Scientist: The target is the U-box domain of ubiquitin conjugation factor E4 A from Pongo abelii: DACDEFLDPIMSTLMCDPVVLPSSRVTVDRSTIARHLLSDQTDPFNRSPLTMDQIRPNTELKEKIQRWLAERKQQ

The starting binder is an antibody Fv: VH: QVQLQESGPGLVKPSQTLSLTCSFSGFSLSTPLMGVGWIRQPSGKGLEWLAHIVSGVIRAYNPSLKSRLTISKDTSKNQVSLKITSVTAADTAVYFCARVNIELQALDSWGQGTLVTVSS VL: DIQMTQSTSSLSASVGDRVTITCRASQSIGKRLNWYQQKPGKAVKLLIYWASSLGSGVPSRFSGSGSGTDYTLTISSLQQEDFATYFCQQYDVHGSTFGQGTKLEIK

A model of the two together, with the target as the first chain:
């Protein structure tokens, strides 16, 4: 389901700023991982060390979400 | 308590699609960092990991079988299904489902398994 | 793709023996290594996760160790109920691989 791909796997909310966690290669919302890193400096999906500066934007997914939102508005 | 039970057709003819369902209780697919995985075991052989769905949204598949596998969920029914297309005798196996626990990085509860035979 | 090798497919031992089963990964896996026990007619049981952590309800005679590519499962004093096949597994959110299994037969 395309909707599942767009959801943050921790919060189950639509991602606004999807980012890739380099070790696990899982995409989450930036706000979600930022909160997690305040208390635990690890990737939540494999416990590898993780800091905020290692995170990369997932621009392809962000564009897919924006297109999907635009298509729903025109319906 | 966590329980998982597999159901499937028992017998499938070659070239058809094998459909399996895992029904579970004691946890939900909406629980973060939990999921359901599928594993198979041909008679007298080892365990082969097939696929999982984690946090209700992250799907992964055995790369050697990926083109033939589809994992799907029904959150309201506590069910996860696996389809395997174009089956051959090599797909004859006992099929297990198991709970994925990402905090443990492990399959911490398993079903008893269901035998599927691919035969004319 | 990560391969897991259990070089011994079968071994025999007596009740009371100390038994060691080995598992080798094709690359370092950061202790994300599990051990499972399979008995005929029973559900597969998680014995060890994170290379050395005991699963729920697992007797203390079972222990795991290792790092990098080399991992072991040890049964410190083998019991009659430990007759089973033992599998190692590398687990990752994007996929997983099992070793081929080691069947432990009690003399």
């Amino acid at each position: 389901d395309a909707c599942d791909e767009f959801l943050d796997p921790i919060m189950s909310t639509l991602m606004c700023d999807p980012v890739v966690l380099p070790s696990s290669r899982v995409t989450v919302d930036r706000s979600t991982i930022a909160r997690h890193l305040l208390s635990d400096q690890t990737d939540p999906f494999n416990r590898s060390p993780l800091t905020m500066d290692q995170i990369r934007p997932n621009t392809e997914l962000k564009e897919k979400i924006q297109r999907w939102l635009a298509e729903r508005k025109q319906q | 308590q966590v329980q998982l039970q597999e159901s499937g057709p028992g017998l499938v003819k070659p070239s058809q699609t094998l459909s399996l369902t895992c029904s579970f209780s004691g946890f939900s697919l909406s629980t973060p960092l939990m999921g359901v995985g599928w594993i198979r075991q041909p008679s007298g052989k080892g365990l082969e990991w097939l696929a999982h769905i984690v946090s209700g949204v992250i799907r992964a598949y055995n790369p050697s079988l990926k083109s033939r596998l589809t994992i799907s969920k029904d959150t309201s029914k506590n069910q996860v299904s696996l389809k395997i297309t174009s089956v051959t005798a090599a797909d004859t196996a006992v099929y297990f489902c198991a709970r994925v626990n990402i905090e443990l990085q492990a399959l911490d509860s398993w079903g008893q398994g269901t035998l599927v035979t691919v035969s004319s | 793709d990560i391969q897991m090798t259990q070089s011994t497919s079968s071994l025999s031992a007596s009740v009371g023996d100390r038994v060691t089963i080995t598992c080798r990964a094709s690359q370092s896996i950061g202790k994300r290594l599990n051990w499972y026990q399979q008995k005929p007619g029973k559900a597969v049981k998680l014995l060890i996760y994170w290379a050395s952590s005991l699963g729920s309800g697992v007797p203390s005679r079972f222990s795991g160790s290792g790092s990098g590519t080399d991992y072991t499962l040890t049964i410190s004093s083998l019991q009659q109920e430990d007759f089973a096949t033992y599998f190692c597994q590398q687990y990752d959110v994007h996929g997983s691989t099992f070793g081929q299994g080691t069947k432990l037969e009690i003399k």

Where do they meet?

Colleague: Mostly on target loops. I number each chain sequentially and mark binder residues HC for heavy chain or LC for light chain; unmarked residues are the target's. Hydrophobic binder side chains cover Pro9, Val26 and Phe45. Asp4 forms salt bridges with HC Arg59 and HC Lys73, while Arg47 lies against LC Trp50. All the structures and binding effects here come from computation, not measurement.

Scientist: With that as our template, would HC S55D/LC H94I make the binder better?

Colleague: Probably not; it is predicted to be far worse. In the template, HC Ser55 in CDR-H2 hydrogen-bonds to the Pro9 backbone, and LC His94 in CDR-L3 to the backbones of Ser24 and Arg25. An isoleucine side chain cannot make such bonds, which may contribute, but the candidate has no reliable placement to inspect.

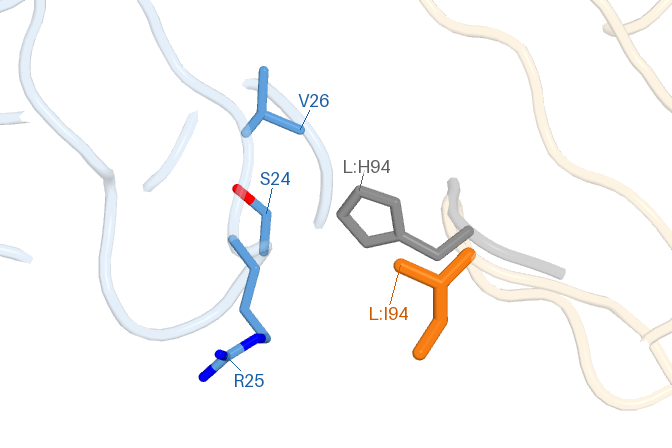
LC H94I near Ser24, Arg25 and Val26, overlaid on the template's pose, with the old side chain gray, the new orange and target residues blue. Only one of the repeated predictions is pictured each time, with dashes for its possible hydrogen bonds; some don't hold up in repeat predictions, and the text doesn't count them.

Scientist: Can I order HC I102M/LC V93L without worrying about losing binding?

Colleague: No, predicted binding drops sharply. HC Ile102 in CDR-H3 rests on Phe45, and LC Val93 in CDR-L3 on Val26. Both swaps stay hydrophobic but give up beta branching, so shape may matter here. The new contacts are uncertain.

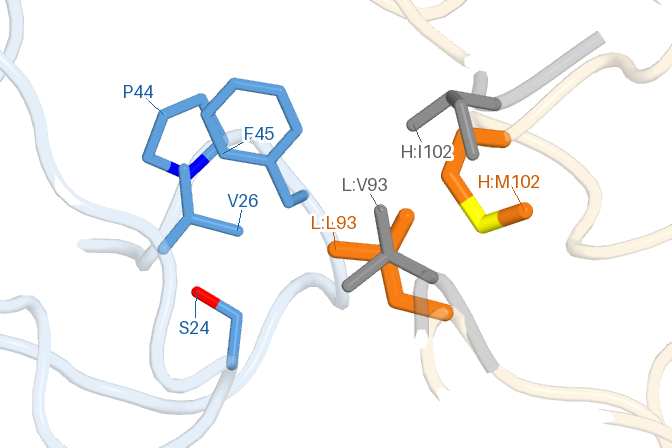
LC V93L/HC I102M with Ser24, Val26, Pro44 and Phe45.

Scientist: Would ordering HC S55G/HC R59K give me a better binder than I have now?

Colleague: No, an equivalent one is expected. HC Gly55 loses the hydrogen bond and only grazes Pro9, while HC Lys59, also in CDR-H2, keeps the Asp4 salt bridge. That suggests the serine's bond is dispensable and either positive side chain can serve Asp4.

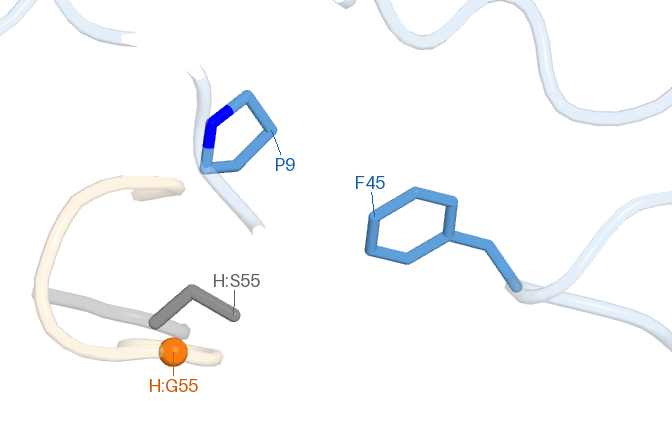
HC S55G beside Pro9 and Phe45.

Scientist: Which direction does binding move with HC L33Y/HC Q105I?

Colleague: Nowhere; the prediction stays flat. In CDR-H1, HC Tyr33 contacts Ile10 and Pro44, where leucine contacted Phe45. In CDR-H3, HC Ile105 loses glutamine's bond to the Phe45 backbone, keeps Asn46 and adds Arg47. LC Val93 gains Phe45, and LC His94 stops packing against Arg25. Gains and losses may cancel, and the template stays.

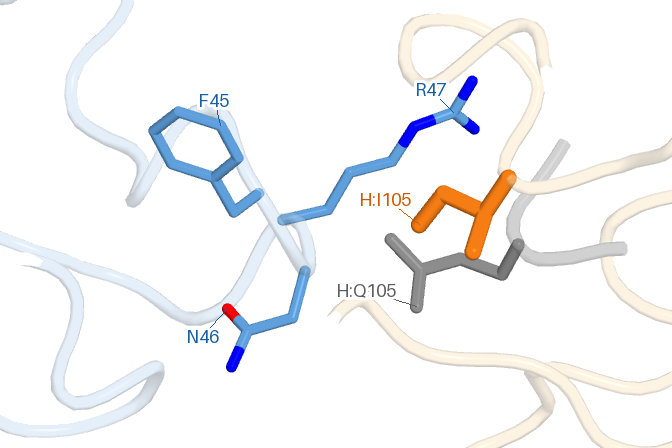
HC Q105I beside Phe45, Asn46 and Arg47.

Scientist: Would LC R32S/LC H94N improve the binder?

Colleague: Probably, yes; it is predicted to be better and becomes the template. LC Arg32 in CDR-L1 only brushes Asn46 and Ser48, and serine makes no lasting contact. LC Asn94 keeps the Ser24 backbone bond but releases Arg25, while LC Val93 gains Phe45. Smaller side chains may let the light chain settle better, though neither swap can be credited alone.

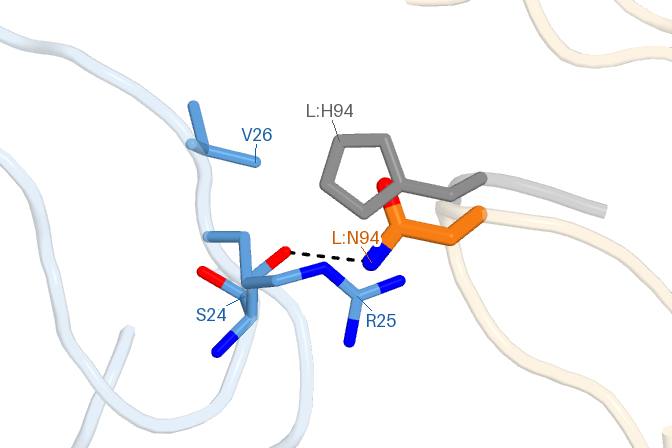
LC H94N beside Ser24, Arg25 and Val26.

Scientist: Can I order HC V57I/HC I58L/HC E103K without losing binding?

Colleague: Yes, binding is expected to improve, so this is the new template. In CDR-H2, HC Ile57 keeps valine's contacts with Asp4 and Pro9 and also reaches Leu7 and Ser12. HC Leu58 still covers Pro9, Val26 and Phe45. In CDR-H3, HC Lys103 bonds to Arg47 through its backbone, as glutamate did, so that bond survives the charge reversal. Isoleucine's wider coverage is a plausible cause, but it isn't isolated.

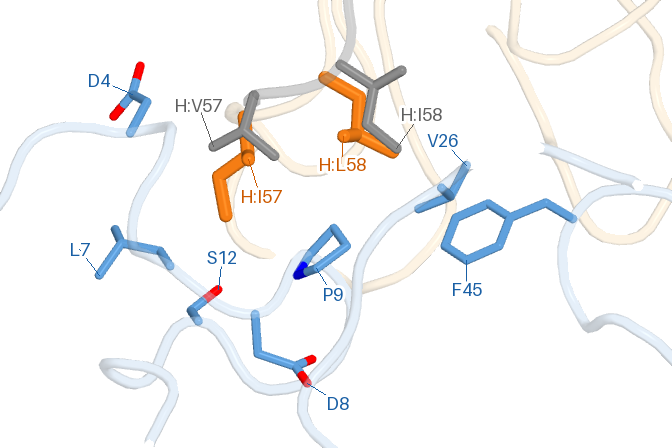
HC V57I/HC I58L with Asp4, Leu7, Pro9, Ser12, Val26 and Phe45.

Scientist: Would HC P32M/HC R59S give me a better binder?

Colleague: No, a much worse one is predicted. HC Met32 in CDR-H1 touches Ile10 as proline did, but HC Ser59 is short and neutral, and the Asp4 salt bridge disappears. Since lysine is tolerated there, I suspect the lost charge, although removing proline could also loosen its loop.

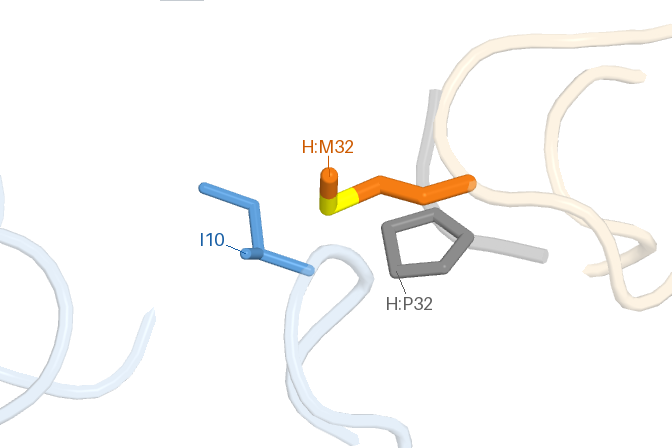
HC P32M beside Ile10.

Scientist: Which way does binding go with HC P32E/HC L58M/LC N94L?

Colleague: Steeply downward in the prediction, with no dependable pose. The swaps affect HC Pro32 on Ile10, HC Leu58 on the hydrophobic patch and LC Asn94 at Ser24. Leucine cannot replace asparagine's side-chain hydrogen bond, and glutamate seems a poor partner for Ile10, but the blame can't be divided.

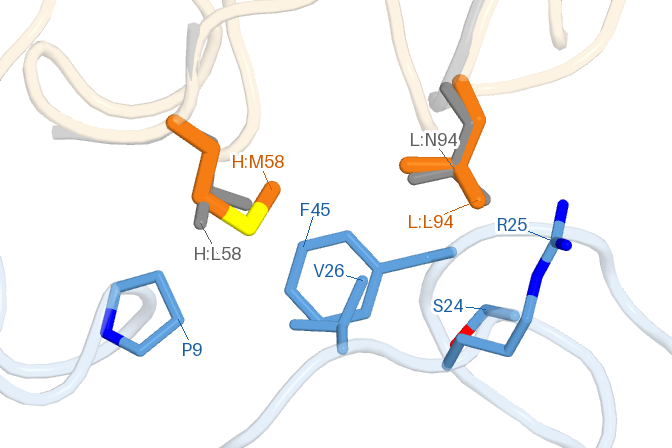
HC L58M/LC N94L with Pro9, Ser24, Arg25, Val26 and Phe45.

Scientist: Would HC I102R/LC W50E/LC N94I make the binder better?

Colleague: Probably not; as modelled, it looks far worse. Charges replace the isoleucine on Phe45 and the CDR-L2 tryptophan on Arg47, and the side chain bonding to Ser24 becomes nonpolar. Any of these could hurt, and where this candidate sits is unclear.

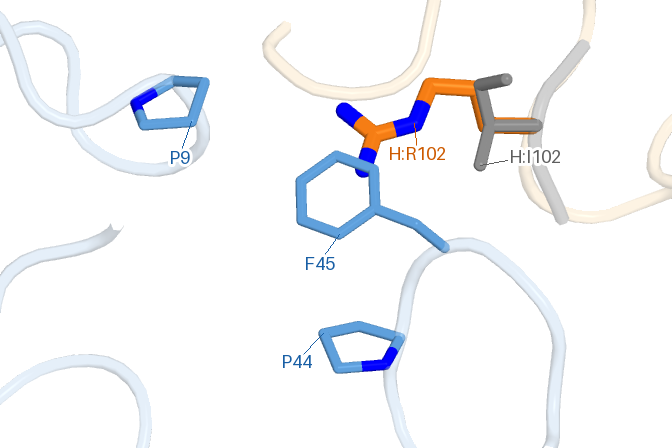
HC I102R, overlaid on the template's pose, with Pro9, Pro44 and Phe45.

Scientist: Is HC S30T/HC G56Y safe to order?

Colleague: No, predicted binding drops. HC Thr30 in CDR-H1 makes no stable contact, like the serine before it. HC Gly56 in CDR-H2 skims Asp4, whereas tyrosine lies against Leu7, and LC Val93 loses Val26. Perhaps the added bulk shifts the binder, or the loop needs glycine's flexibility.

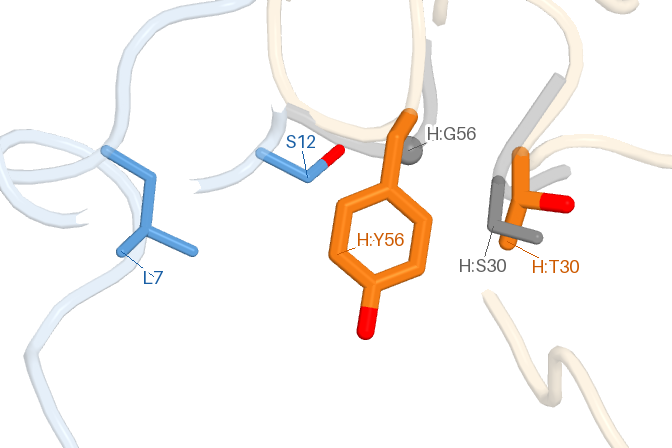
HC G56Y/HC S30T with Leu7 and Ser12.

Scientist: Would ordering HC L33G/HC I57V/LC S32R get me something better?

Colleague: No, a far weaker binder is expected. HC Gly33 has no side chain to put on Phe45, and HC Val57 gives up Leu7 and Ser12. The restored LC Arg32 contacts Asn46, which apparently does not make up for the thinner packing.

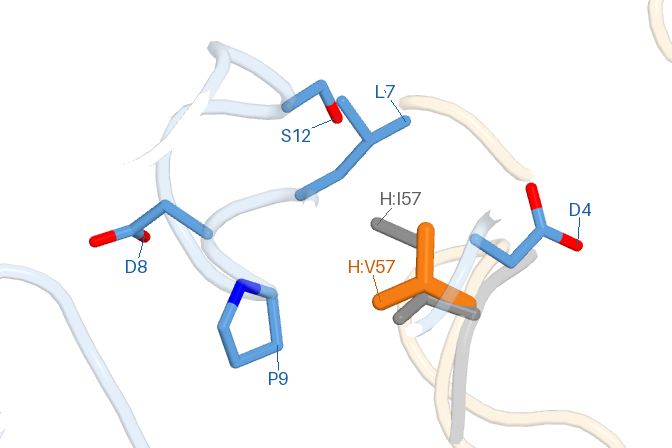
HC I57V with Asp4, Leu7, Asp8, Pro9 and Ser12.

Scientist: Where does binding move with HC P32S/HC L33M/HC L58I?

Colleague: Downward, as computed. HC Ser32 loses proline's hold on Ile10. HC Met33 keeps Phe45, HC Ile58 keeps leucine's partners, and HC Ser30 gains a backbone hydrogen bond to Ser12. Uncovering Ile10 is the visible loss and may be the cause.

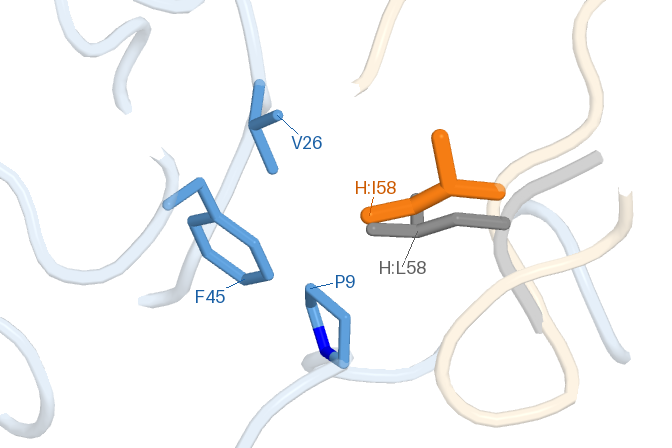
HC L58I against Pro9, Val26 and Phe45.

Scientist: Would HC L104D/LC Y91F make the binder better?

Colleague: Probably, yes; the prediction improves, and both swaps enter the template. The contacts don't explain why. HC Asp104 in CDR-H3 only grazes Arg47, as leucine did; neither aromatic at LC position 91 in CDR-L3 holds the target; and LC Val93 loses Val26. A negative charge near Arg47 might help, but that is conjecture.

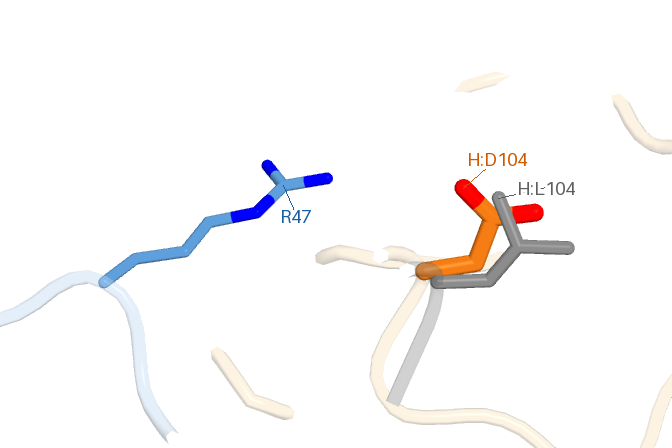
HC L104D beside Arg47.

Scientist: Can I order HC P32T/HC K103T/LC V93N and keep my binding?

Colleague: No, expect a large drop. The template has HC Pro32 on Ile10, the HC Lys103 backbone bonded to Arg47, and LC Val93 on Phe45. Polar replacements may suit the hydrophobic contacts poorly, but the candidate's pose is too uncertain to tell.

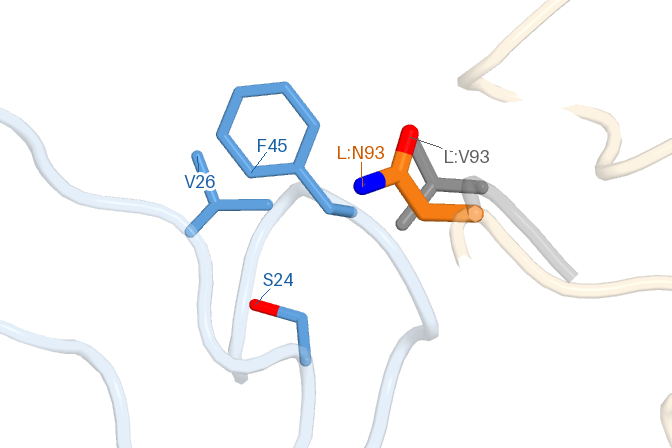
LC V93N with Ser24, Val26 and Phe45.

Scientist: Would HC Q105F/LC W50D give me a better binder than the template?

Colleague: No, a far worse one is predicted. HC Gln105 now only brushes Phe45 and Asn46, while phenylalanine packs against both and Arg47. LC Asp50 trades tryptophan's packing on Arg47 for a salt bridge. Those contacts sound attractive, but an exposed charge pair competes with water and may be worth less than a broad ring against arginine. The phenylalanine could also be responsible.

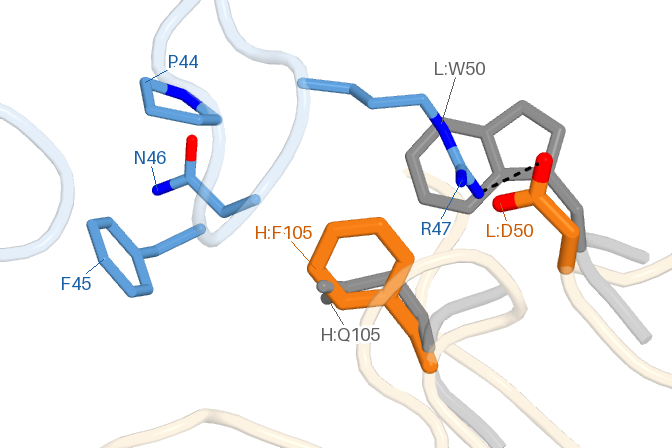
HC Q105F/LC W50D with Pro44, Phe45, Asn46 and Arg47.

Scientist: Which direction does binding take with HC R59H/HC D104I/LC W50Q?

Colleague: Far downward, by prediction. HC His59, shorter and mostly neutral, loses the Asp4 salt bridge. HC Ile104 loses its faint touch on Arg47, and LC Gln50 scarcely reaches that residue. Loosening both charged sites together probably explains it.

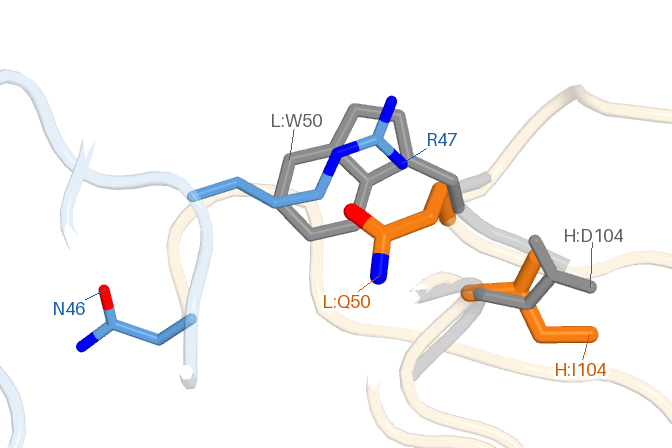
LC W50Q/HC D104I with Asn46 and Arg47.

Scientist: Which design comes out best overall?

Colleague: The one carrying HC V57I/HC I58L/HC E103K/HC L104D and LC R32S/LC Y91F/LC H94N. It has a confidently modelled interface and is predicted to bind far better than the start: VH: QVQLQESGPGLVKPSQTLSLTCSFSGFSLSTPLMGVGWIRQPSGKGLEWLAHIVSGILRAYNPSLKSRLTISKDTSKNQVSLKITSVTAADTAVYFCARVNIKDQALDSWGQGTLVTVSS VL: DIQMTQSTSSLSASVGDRVTITCRASQSIGKSLNWYQQKPGKAVKLLIYWASSLGSGVPSRFSGSGSGTDYTLTISSLQQEDFATYFCQQFDVNGSTFGQGTKLEIK

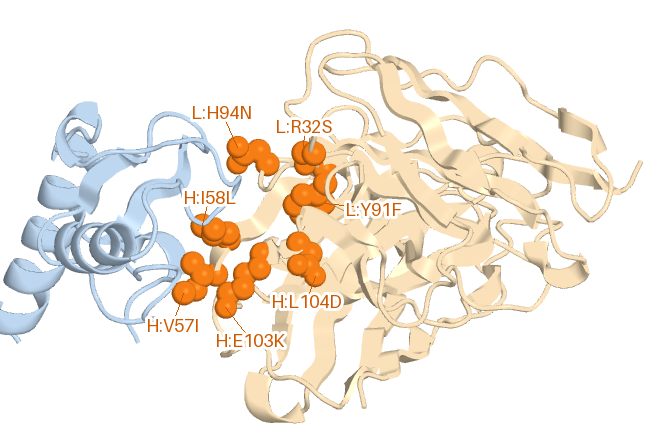
The final complex, with the target pale blue, the binder pale orange and side chains that differ from the start as orange spheres.

Scientist: So what does this target want from a binder?

Colleague: The predictions favor a fitted hydrophobic center: HC Leu33, HC Leu58, HC Ile102 and LC Val93 around Phe45, HC Ile57 across Leu7 and Pro9, and HC Pro32 on Ile10. At Asp4 they favor positive charge, from arginine or lysine at HC position 59 alongside the framework's HC Lys73, which is never varied. Arg47 appears to suit the ring of LC Trp50 and a backbone bond from HC position 103, and the Ser24 backbone a hydrogen-bonding side chain such as LC Asn94.

They disfavor removing the charge at HC position 59, replacing HC Pro32, HC Ile102, LC Trp50 or LC Val93, and putting an aliphatic side chain at LC position 94. Every candidate combines swaps, so these preferences are inferences, firmest where several candidates agree.